# Side-chain swaps in an antibody against an acyl carrier protein

The target is an acyl carrier protein from Xanthocytophaga: MSQILQQLREILKEHFLIQSSVVQPSKTFESDLGMSSLEFTELVVYLEDTYNIQLSDMDLSRVRNVRDLIWCVEQTVK

The starting binder is an antibody Fv: VH: QVQLQQSGAEVMKPGASVKISCKGTGYIFTFYTMEWVKQRPGHGLERIGEIGPREVDTNYNEKFRGKATFTADKSSKTAYMQLSSLTSEDSAVYYCARYTPLRFIFDYWGQGTSVTVSS VL: DVLMTQTPLSLPVSLGDQASISCRSSQSLLDDNGNNYLEWYLQKPGQSPKLLIYKVSNRFSGVPDRFSGSGSGTDFTLKISRVEAEDLGVYYCFQNGFNTPTFGGGTKLEIK

Predicted complex (target, then binder):
Amino acid sequence: MSQILQQLREILKEHFLIQSSVVQPSKTFESDLGMSSLEFTELVVYLEDTYNIQLSDMDLSRVRNVRDLIWCVEQTVK
Amino acid sequence: QVQLQQSGAEVMKPGASVKISCKGTGYIFTFYTMEWVKQRPGHGLERIGEIGPREVDTNYNEKFRGKATFTADKSSKTAYMQLSSLTSEDSAVYYCARYTPLRFIFDYWGQGTSVTVSS
Amino acid sequence: DVLMTQTPLSLPVSLGDQASISCRSSQSLLDDNGNNYLEWYLQKPGQSPKLLIYKVSNRFSGVPDRFSGSGSGTDFTLKISRVEAEDLGVYYCFQNGFNTPTFGGGTKLEIK
């Protein structure tokens, strides 16, 4: 979690102007971080490029919060 | 403008297979999963399952496993559902709907495809 | 799977009446973030379903304010403050908070 969380915070800060301190595992992308569906999809692309992976569309369809997305990345990079 | 255009009505014999298409335009096709929904006359809406258009990964309602098969073609922006071994229970209107990430809603629906299975 | 039970199955009304439709889930829809992913769809005669309400109480774009949703956990309600002819059709609740999303059985809103 910690390495991926740090990477996620960097992407969110640099490309989405979201401060790292508000990015916590329990925070939801829509309600807490204020991200649109389009912005979330762009975030996924950044993560896929960073880790050279492709995340499962079915897993992504269930993502609510930061923890869920980190889990998706962890399962895929294994 | 987002639009989901489904293929036309089908009249089929028992035991046959049918393939229904749903073309998505006006949005980035690979950014959204496609859901399939069944509606029999006198019955409500019943979710069949969904397909992720990038890797053709799927999630079926267990009731429809073996009955429905989803595919997608990214280049034509078209999702497909094949129904096999048709019976009268498969006579219904079938909808595709676009699933919006994070909001967990079906914001756009196709016009529906009627399938009639008769002897 | 989460069973969604709607009542009534049929709701006859006069135009201008208030209408109230109930939806109950077999399990709580309240997630760890405090959200209930409960939606309402309207299917007018001869049309595909259209989204009315998401996350219990949020009206989708273009939905009139005479539609309101409420509830939490297992019990949810859709209210229409003054029924108009364009509101007639079948209303479905839908839960999308579990791996297998499910529809309610539907409530037909019709003229007395």
């Amino acid at each position: 979690m910690s390495q991926i969380l740090q990477q996620l915070r960097e992407i969110l800060k640099e490309h989405f102007l979201i401060q790292s301190s508000v990015v916590q595992p329990s925070k939801t992308f829509e309600s807490d971080l204020g991200m649109s569906s389009l912005e979330f999809t762009e975030l996924v692309v950044y993560l896929e490029d960073t880790y050279n992976i492709q995340l499962s569309d079915m897993d992504l369809s269930r993502v609510r919060n930061v923890r869920d997305l980190i889990w998706c990345v962890e399962q895929t990079v294994k | 403008q987002v639009q989901l255009q489904q293929s036309g009505a089908e009249v089929m014999k028992p035991g046959a297979s049918v393939k229904i298409s749903c073309k998505g335009t006006g949005y980035i096709f690979t950014f959204y999963t496609m859901e399939w929904v069944k509606q029999r006359p006198g019955h409500g809406l019943e979710r069949i399952g969904e397909i992720g258009p990038r890797e053709v990964d799927t999630n079926y309602n267990e009731k429809f496993r073996g009955k429905a098969t989803f595919t997608a073609d990214k280049s034509s922006k078209t999702a497909y559902m094949q129904l096999s071994s048709l019976t009268s229970e498969d006579s219904a209107v079938y909808y595709c709907a676009r699933y919006t990430p994070l909001r967990f809603i079906f914001d756009y629906w196709g016009q529906g495809t009627s399938v009639t299975v008769s002897s | 799977d989460v069973l969604m039970t709607q009542t009534p199955l049929s709701l006859p009304v006069s135009l201008g009446d208030q209408a109230s439709i109930s939806c109950r889930s077999s399990q709580s829809l309240l997630d760890d973030n405090g959200n209930n992913y409960l939606e309402w769809y309207l299917q007018k005669p001869g049309q595909s379903p259209k989204l009315l309400i998401y996350k219990v109480s949020n009206r989708f774009s273009g939905v009139p304010d005479r539609f309101s949703g409420s509830g939490s956990g297992t019990d949810f309600t859709l209210k229409i403050s003054r029924v108009e002819a364009e509101d007639l059709g079948v209303y479905y609740c839908f839960q999308n908070g579990f791996n297998t999303p499910t529809f309610g059985g539907g409530t037909k809103l019709e003229i007395k």

Binder residues carry H: for the heavy chain or L: for the light chain, numbered sequentially along each. Target residues have no prefix.

The site includes hydrophobic side chains (F29, L38, F40, M58), acidic ones (E30, E48, D57) and a basic stretch around R62 and R64. All structures and changes in binding described here are predicted, not measured. Each trial is made on, and compared with, the reference: the best design so far, initially the starting binder.

## Trial 1

What follows from swapping L to Y at position H:102 and K to N at L:55?

Predicted binding is far weaker. In the reference, H:L102 rests against F29, E30 and F40, while L:K55 forms a salt bridge with E30 and a hydrogen bond with S31. The variant has no reliable pose, so crowding by tyrosine and loss of the charge pair are only possible causes.

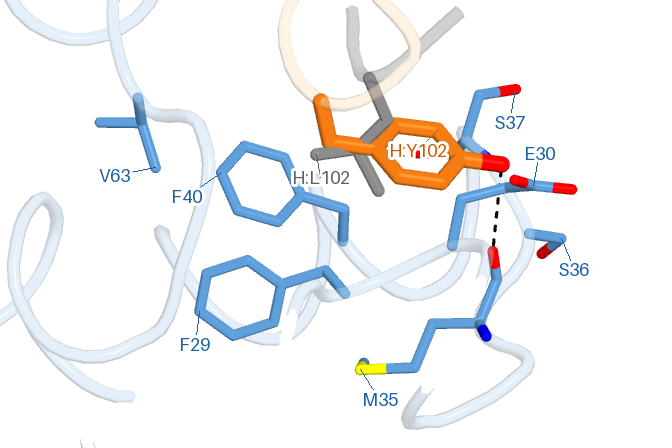
L to Y at H:102 near F29, E30 and F40, with the old side chain gray, the new one orange and target residues blue. These views use one predicted model apiece and draw its polar contacts as dashes; a bond that most other predictions lack is treated as absent in the text.

## Trial 2

How do G to F at H:52 and L to F at H:102 fare?

The pair underperforms badly in silico and cannot be placed with confidence. H:G52 lies at the edge of D57 and M58, where a ring may not fit. Phenylalanine may also be too bulky at H:102, though either swap could be responsible.

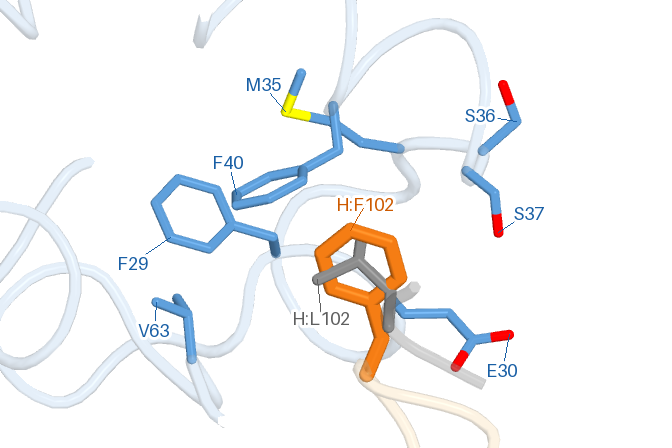
L to F at H:102, beside target F29, E30 and F40.

## Trial 3

What about Y to Q at H:99 with D to Q at L:31?

This variant is predicted to bind far worse. H:Y99 lies against S61 and hydrogen-bonds to its backbone, while L:D31 only grazes R64. Glutamine may lack the ring's reach and rigidity, but no dependable pose shows this.

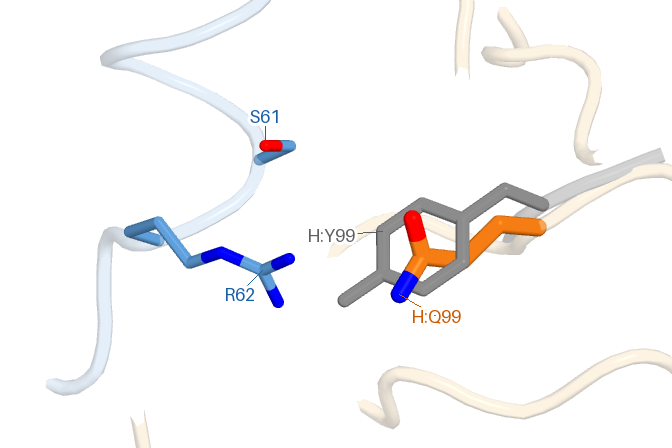
Y to Q at H:99, with target S61 and R62.

## Trial 4

What happens with P to L at H:53 and E to Y at H:55?

Predicted binding is far stronger, and this design becomes the reference. H:E55 touched and hydrogen-bonded to Q54. H:Y55 instead hydrogen-bonds to E48 and lies across E48, Q54 and L55. A neutral ring plausibly suits this acidic neighborhood better than a carboxylate. H:53 only brushes D57 before and after, although removing proline could affect the loop.

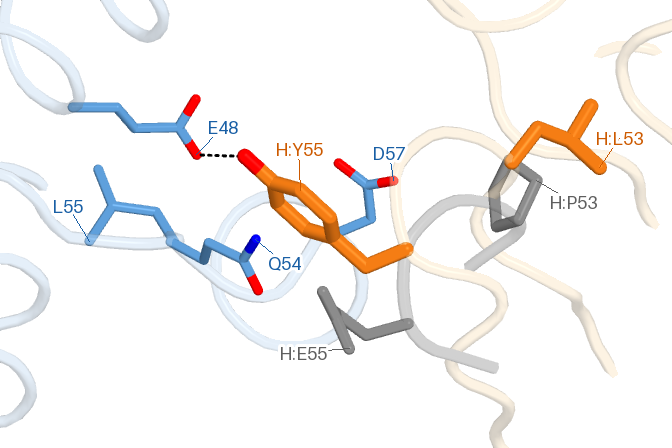
E to Y at H:55 and P to L at H:53, with target E48, Q54, L55 and D57.

## Trial 5

How does the complex respond to I to V at H:28 and D to S at H:57?

The swaps are predicted to destabilize it. H:D57 hydrogen-bonds to S56 and the backbone of D57 and M58, whereas serine scarcely reaches them. Those bonds seem to be worth the nearby like charge of target D57. H:28 also loses its faint contact with L38.

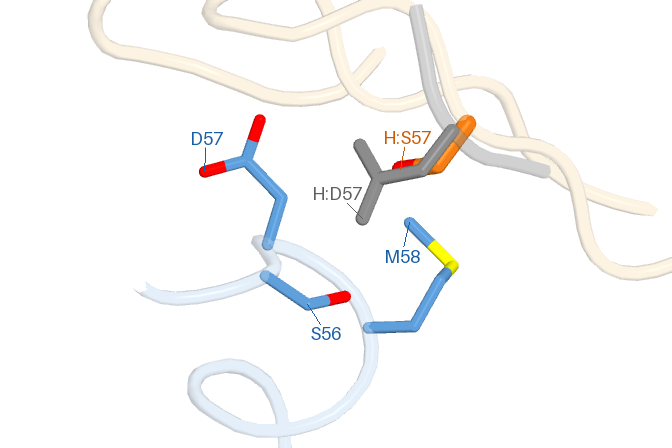
D to S at H:57, facing target S56, D57 and M58.

## Trial 6

What do E to L at H:50 and G to Y at L:97 change?

Predicted binding is about the same, so the reference stays. Leucine sits against M58 as glutamate did. L:Y97 makes backbone hydrogen bonds to R62 and R64 and leans on R64, where glycine made little contact. These added contacts bring no evident net gain.

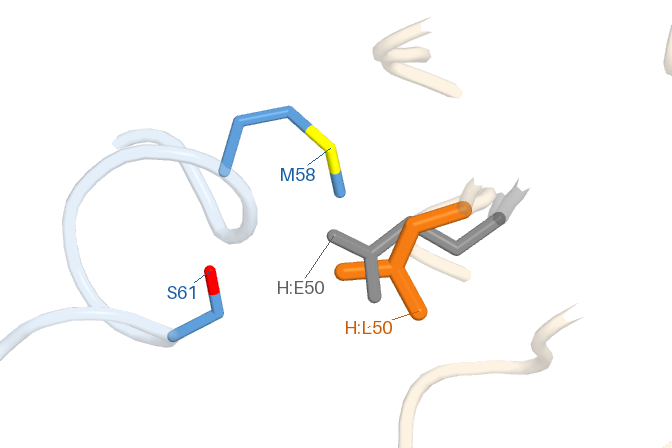
E to L at H:50, near target M58 and S61.

## Trial 7

What results from I to T at H:28 and Y to E at H:55?

The design is predicted to bind far worse. Glutamate contacts Q54 and D57 but gives up tyrosine's hold on E48 and L55. Since H:L53 remains, this points to tyrosine as the main contributor in trial 4. The test is imperfect, because H:28 also changes and slips away from L38.

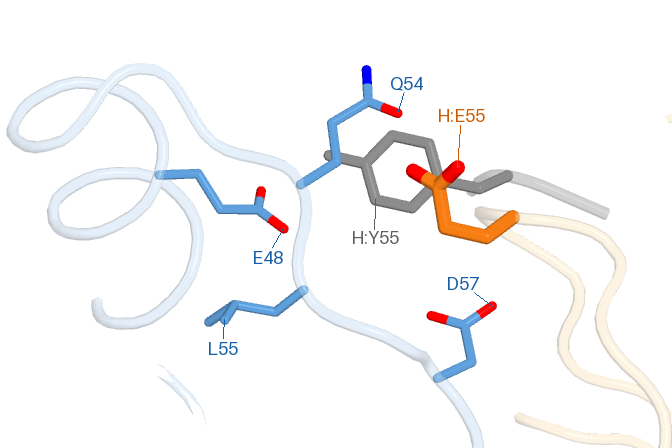
Y to E at H:55, among target E48, Q54, L55 and D57.

## Trial 8

Where do N to Q at L:35 and N to R at L:96 lead?

The variant roughly matches the reference in silico and is not kept. L:35 trades a glancing contact with T28 for one with S31. L:96 keeps its backbone hydrogen bond to R64 but loses its bond to R62, which therefore appears dispensable here.

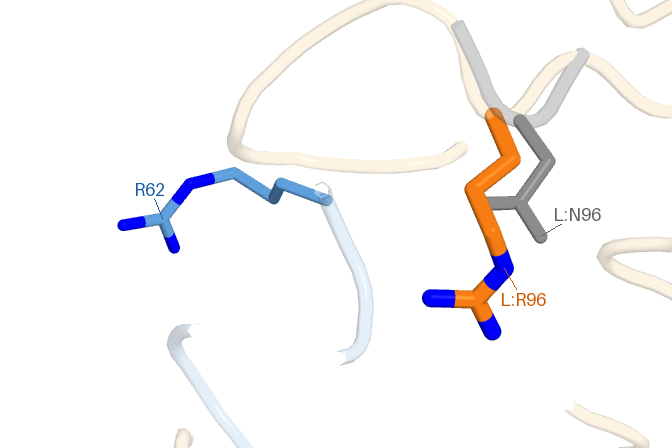
N to R at L:96, beside target R62.

## Trial 9

What is the effect of T to V at H:33 and N to L at L:99?

The pair is predicted to stabilize the complex and joins the reference. H:33 shifts its contact from D57 to M58, a natural partner for nonpolar valine. L:99 has no lasting target contact in either form, so any contribution is probably indirect.

Elsewhere, H:F104 gains contact with R62, L:D31 meets R64, and L:D32 forms a salt bridge with R64. The bridge from L:K55 to E30 is lost, as are light-chain backbone bonds to R62 and R64, so no single cause stands out.

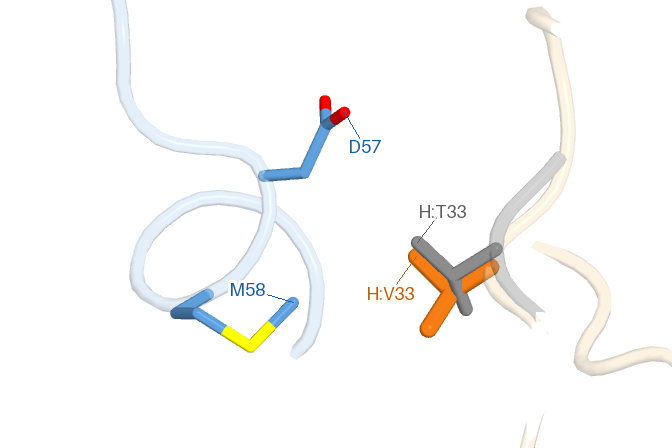
T to V at H:33, next to target D57 and M58.

## Trial 10

How do F to W at H:31 and P to N at H:101 compare with the reference?

The variant outperforms it in silico and takes its place. Tryptophan keeps the contacts with L38 and T41 and extends to E42, presumably through its larger ring. H:101 exchanges a backbone hydrogen bond to S37 for contact with F40. H:L102 also reaches M35, and L:K55 regains its bridge to E30. Either swap may supply the gain.

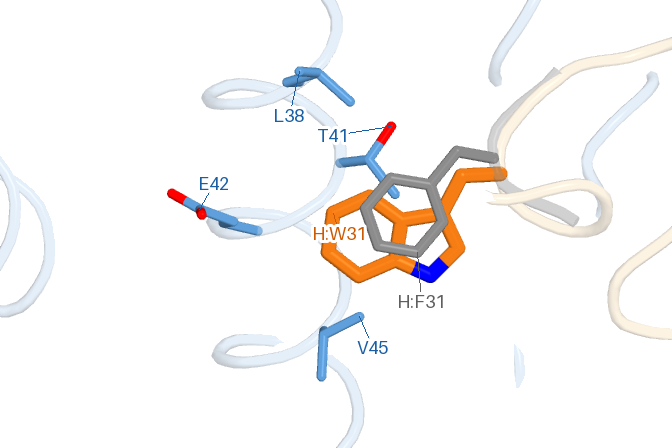
F to W at H:31, along target L38, T41, E42 and V45.

## Trial 11

What comes of L to A at H:102 and F to L at H:104?

Predicted binding is much weaker. Alanine touches S37 and F40 but leaves F29, E30 and M35. Leucine at H:104 retains R64 but loses R62 and V63, and both L:D31 and L:D32 lose contacts with R64. The smaller side chains probably leave too much surface uncovered.

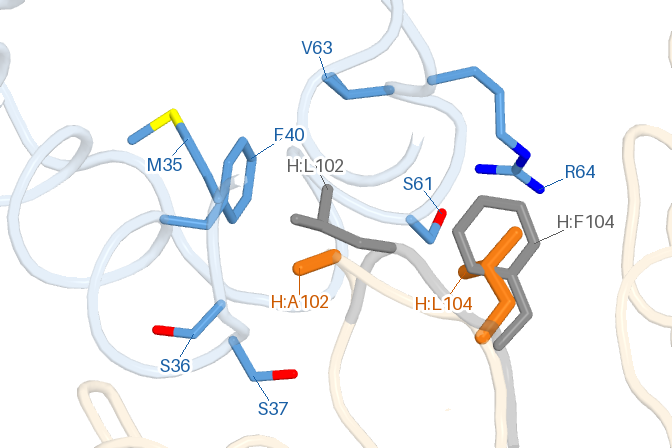
L to A at H:102 and F to L at H:104, with target M35, F40, V63 and R64.

## Trial 12

What if the swaps are R to H at H:54 and D to I at H:57?

They are predicted to destabilize the complex severely. H:R54 forms salt bridges with E48 and D57 and hydrogen-bonds to the L55 backbone. Histidine is shorter and mostly neutral, and isoleucine cannot make aspartate's side-chain hydrogen bonds. Loss of this polar network is a likely cause, though the new pose is uncertain.

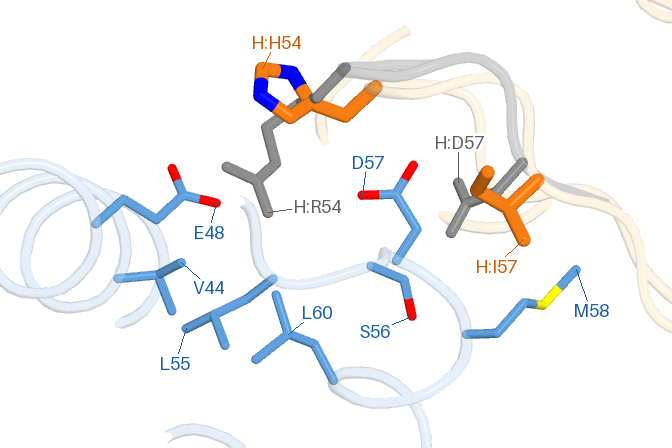
R to H at H:54 and D to I at H:57, with target E48, S56, D57 and M58.

## Trial 13

How does Y to D at H:32 combine with D to G at L:32?

The combination is predicted to bind much worse. Glycine removes the salt bridge from L:32 to R64, and neighboring L:D31 loses its own bridge there. New backbone bonds to R64 and S37 apparently do not compensate. H:Y32 only skimmed S37 and L38, and aspartate makes no steady contact, but the ring may also have supported the binder's loops.

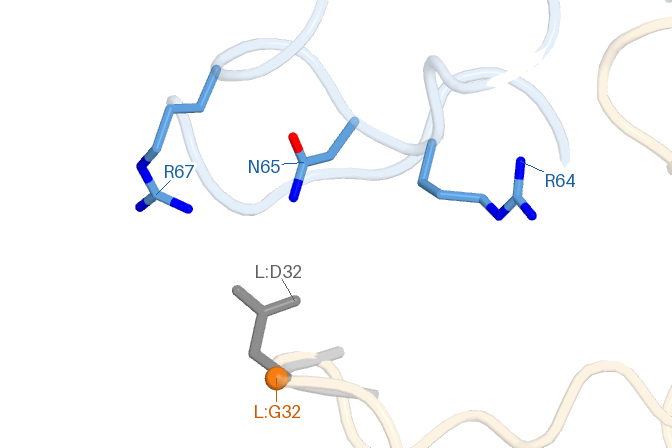
D to G at L:32, near target R64, N65 and R67.

## Trial 14

What do D to Y at L:32 and Y to H at L:37 produce?

This design underperforms in silico. L:Y32 gives up the R64 salt bridge and merely brushes D68, while L:H37 still touches R64. Light-chain hydrogen bonds to S26 and S31 also disappear. Together with trial 13, this suggests that an acid suits L:32.

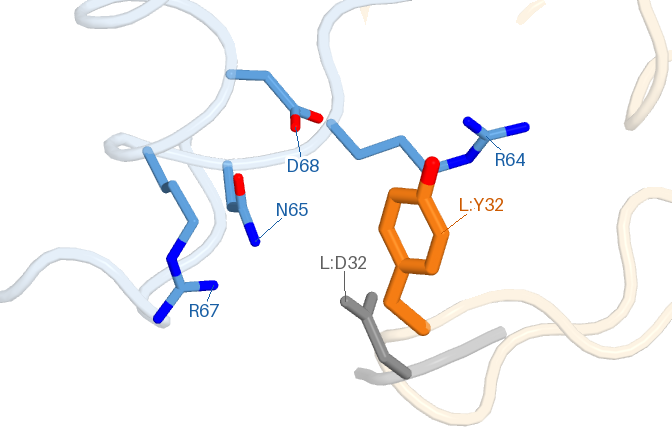
D to Y at L:32, with target R64, N65, R67 and D68.

## Trial 15

What happens with E to Y at H:50 and R to D at H:54?

Predicted binding is far weaker, with no trustworthy pose. Aspartate would put a negative charge where arginine paired with E48 and D57, making repulsion plausible. Tyrosine at H:50 might also crowd M58.

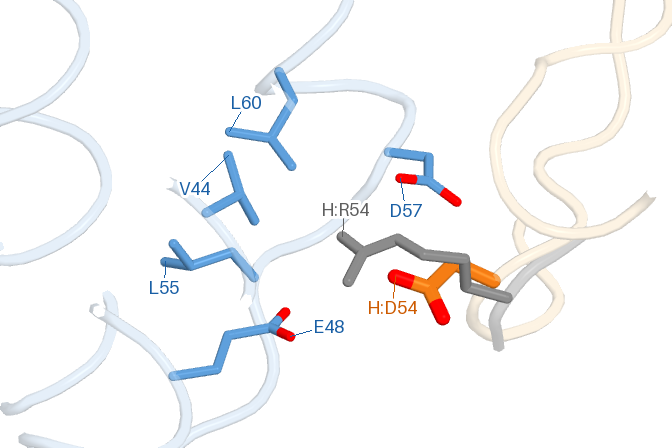
R to D at H:54, with the variant laid onto the reference's pose near target E48, L55 and D57.

## Trial 16

How do Y to H at H:99 and T to F at H:100 turn out?

The variant is predicted to bind far worse. Histidine loses the hydrogen bond to the S61 backbone, perhaps because it is too short. H:F100 settles against S37, which threonine hardly touched, but H:N101 loses F40 and L:D31 loses R64. The disturbance seems to spread beyond the swapped positions.

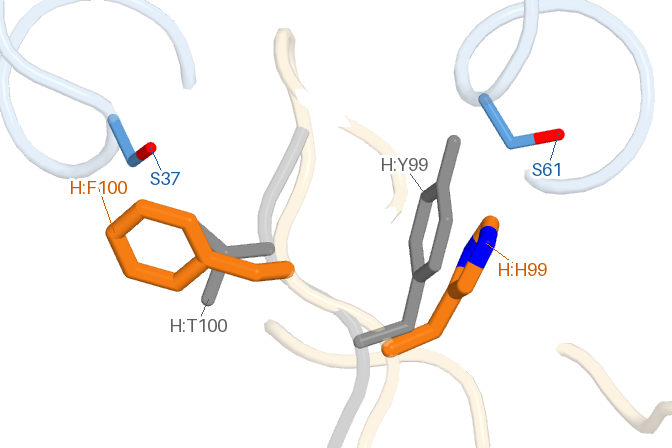
Y to H at H:99 and T to F at H:100, with target S37 and S61.

## What this target wants

The best design is that of trial 10, predicted to bind far better than the start: VH: QVQLQQSGAEVMKPGASVKISCKGTGYIFTWYVMEWVKQRPGHGLERIGEIGLRYVDTNYNEKFRGKATFTADKSSKTAYMQLSSLTSEDSAVYYCARYTNLRFIFDYWGQGTSVTVSS VL: DVLMTQTPLSLPVSLGDQASISCRSSQSLLDDNGNNYLEWYLQKPGQSPKLLIYKVSNRFSGVPDRFSGSGSGTDFTLKISRVEAEDLGVYYCFQNGFLTPTFGGGTKLEIK

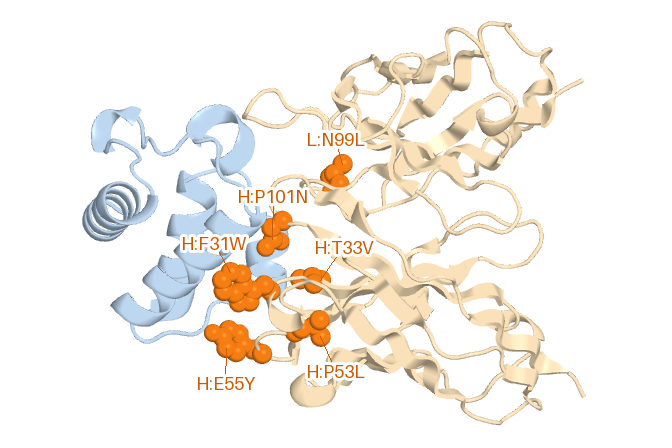
The whole final complex, with the target pale blue, the binder pale orange and side chains that differ from the start as orange spheres.

It carries H:W31, H:V33, H:L53, H:Y55, H:N101 and L:L99. Because the swaps come in pairs, preferences at single positions remain inferences.

The predictions favor matched charges: arginine at H:54 for E48 and D57, and acids at L:31 and L:32 for R64. H:R103 and L:K55 likewise pair with E30. They also favor well-placed hydrogen bonds, from tyrosine at H:55 to E48, tyrosine at H:99 to the S61 backbone, and aspartate at H:57 to the stretch from S56 to M58.

For packing, the favored side chains are tryptophan at H:31 over L38, T41 and E42, valine at H:33 against M58, leucine at H:102 against F29, M35 and F40, and phenylalanine at H:104 along R62 to R64.

The predictions argue against acids at H:54 or H:55, aromatic rings or alanine at H:102, shorter side chains at H:99 or H:104, and removing the charge at L:32.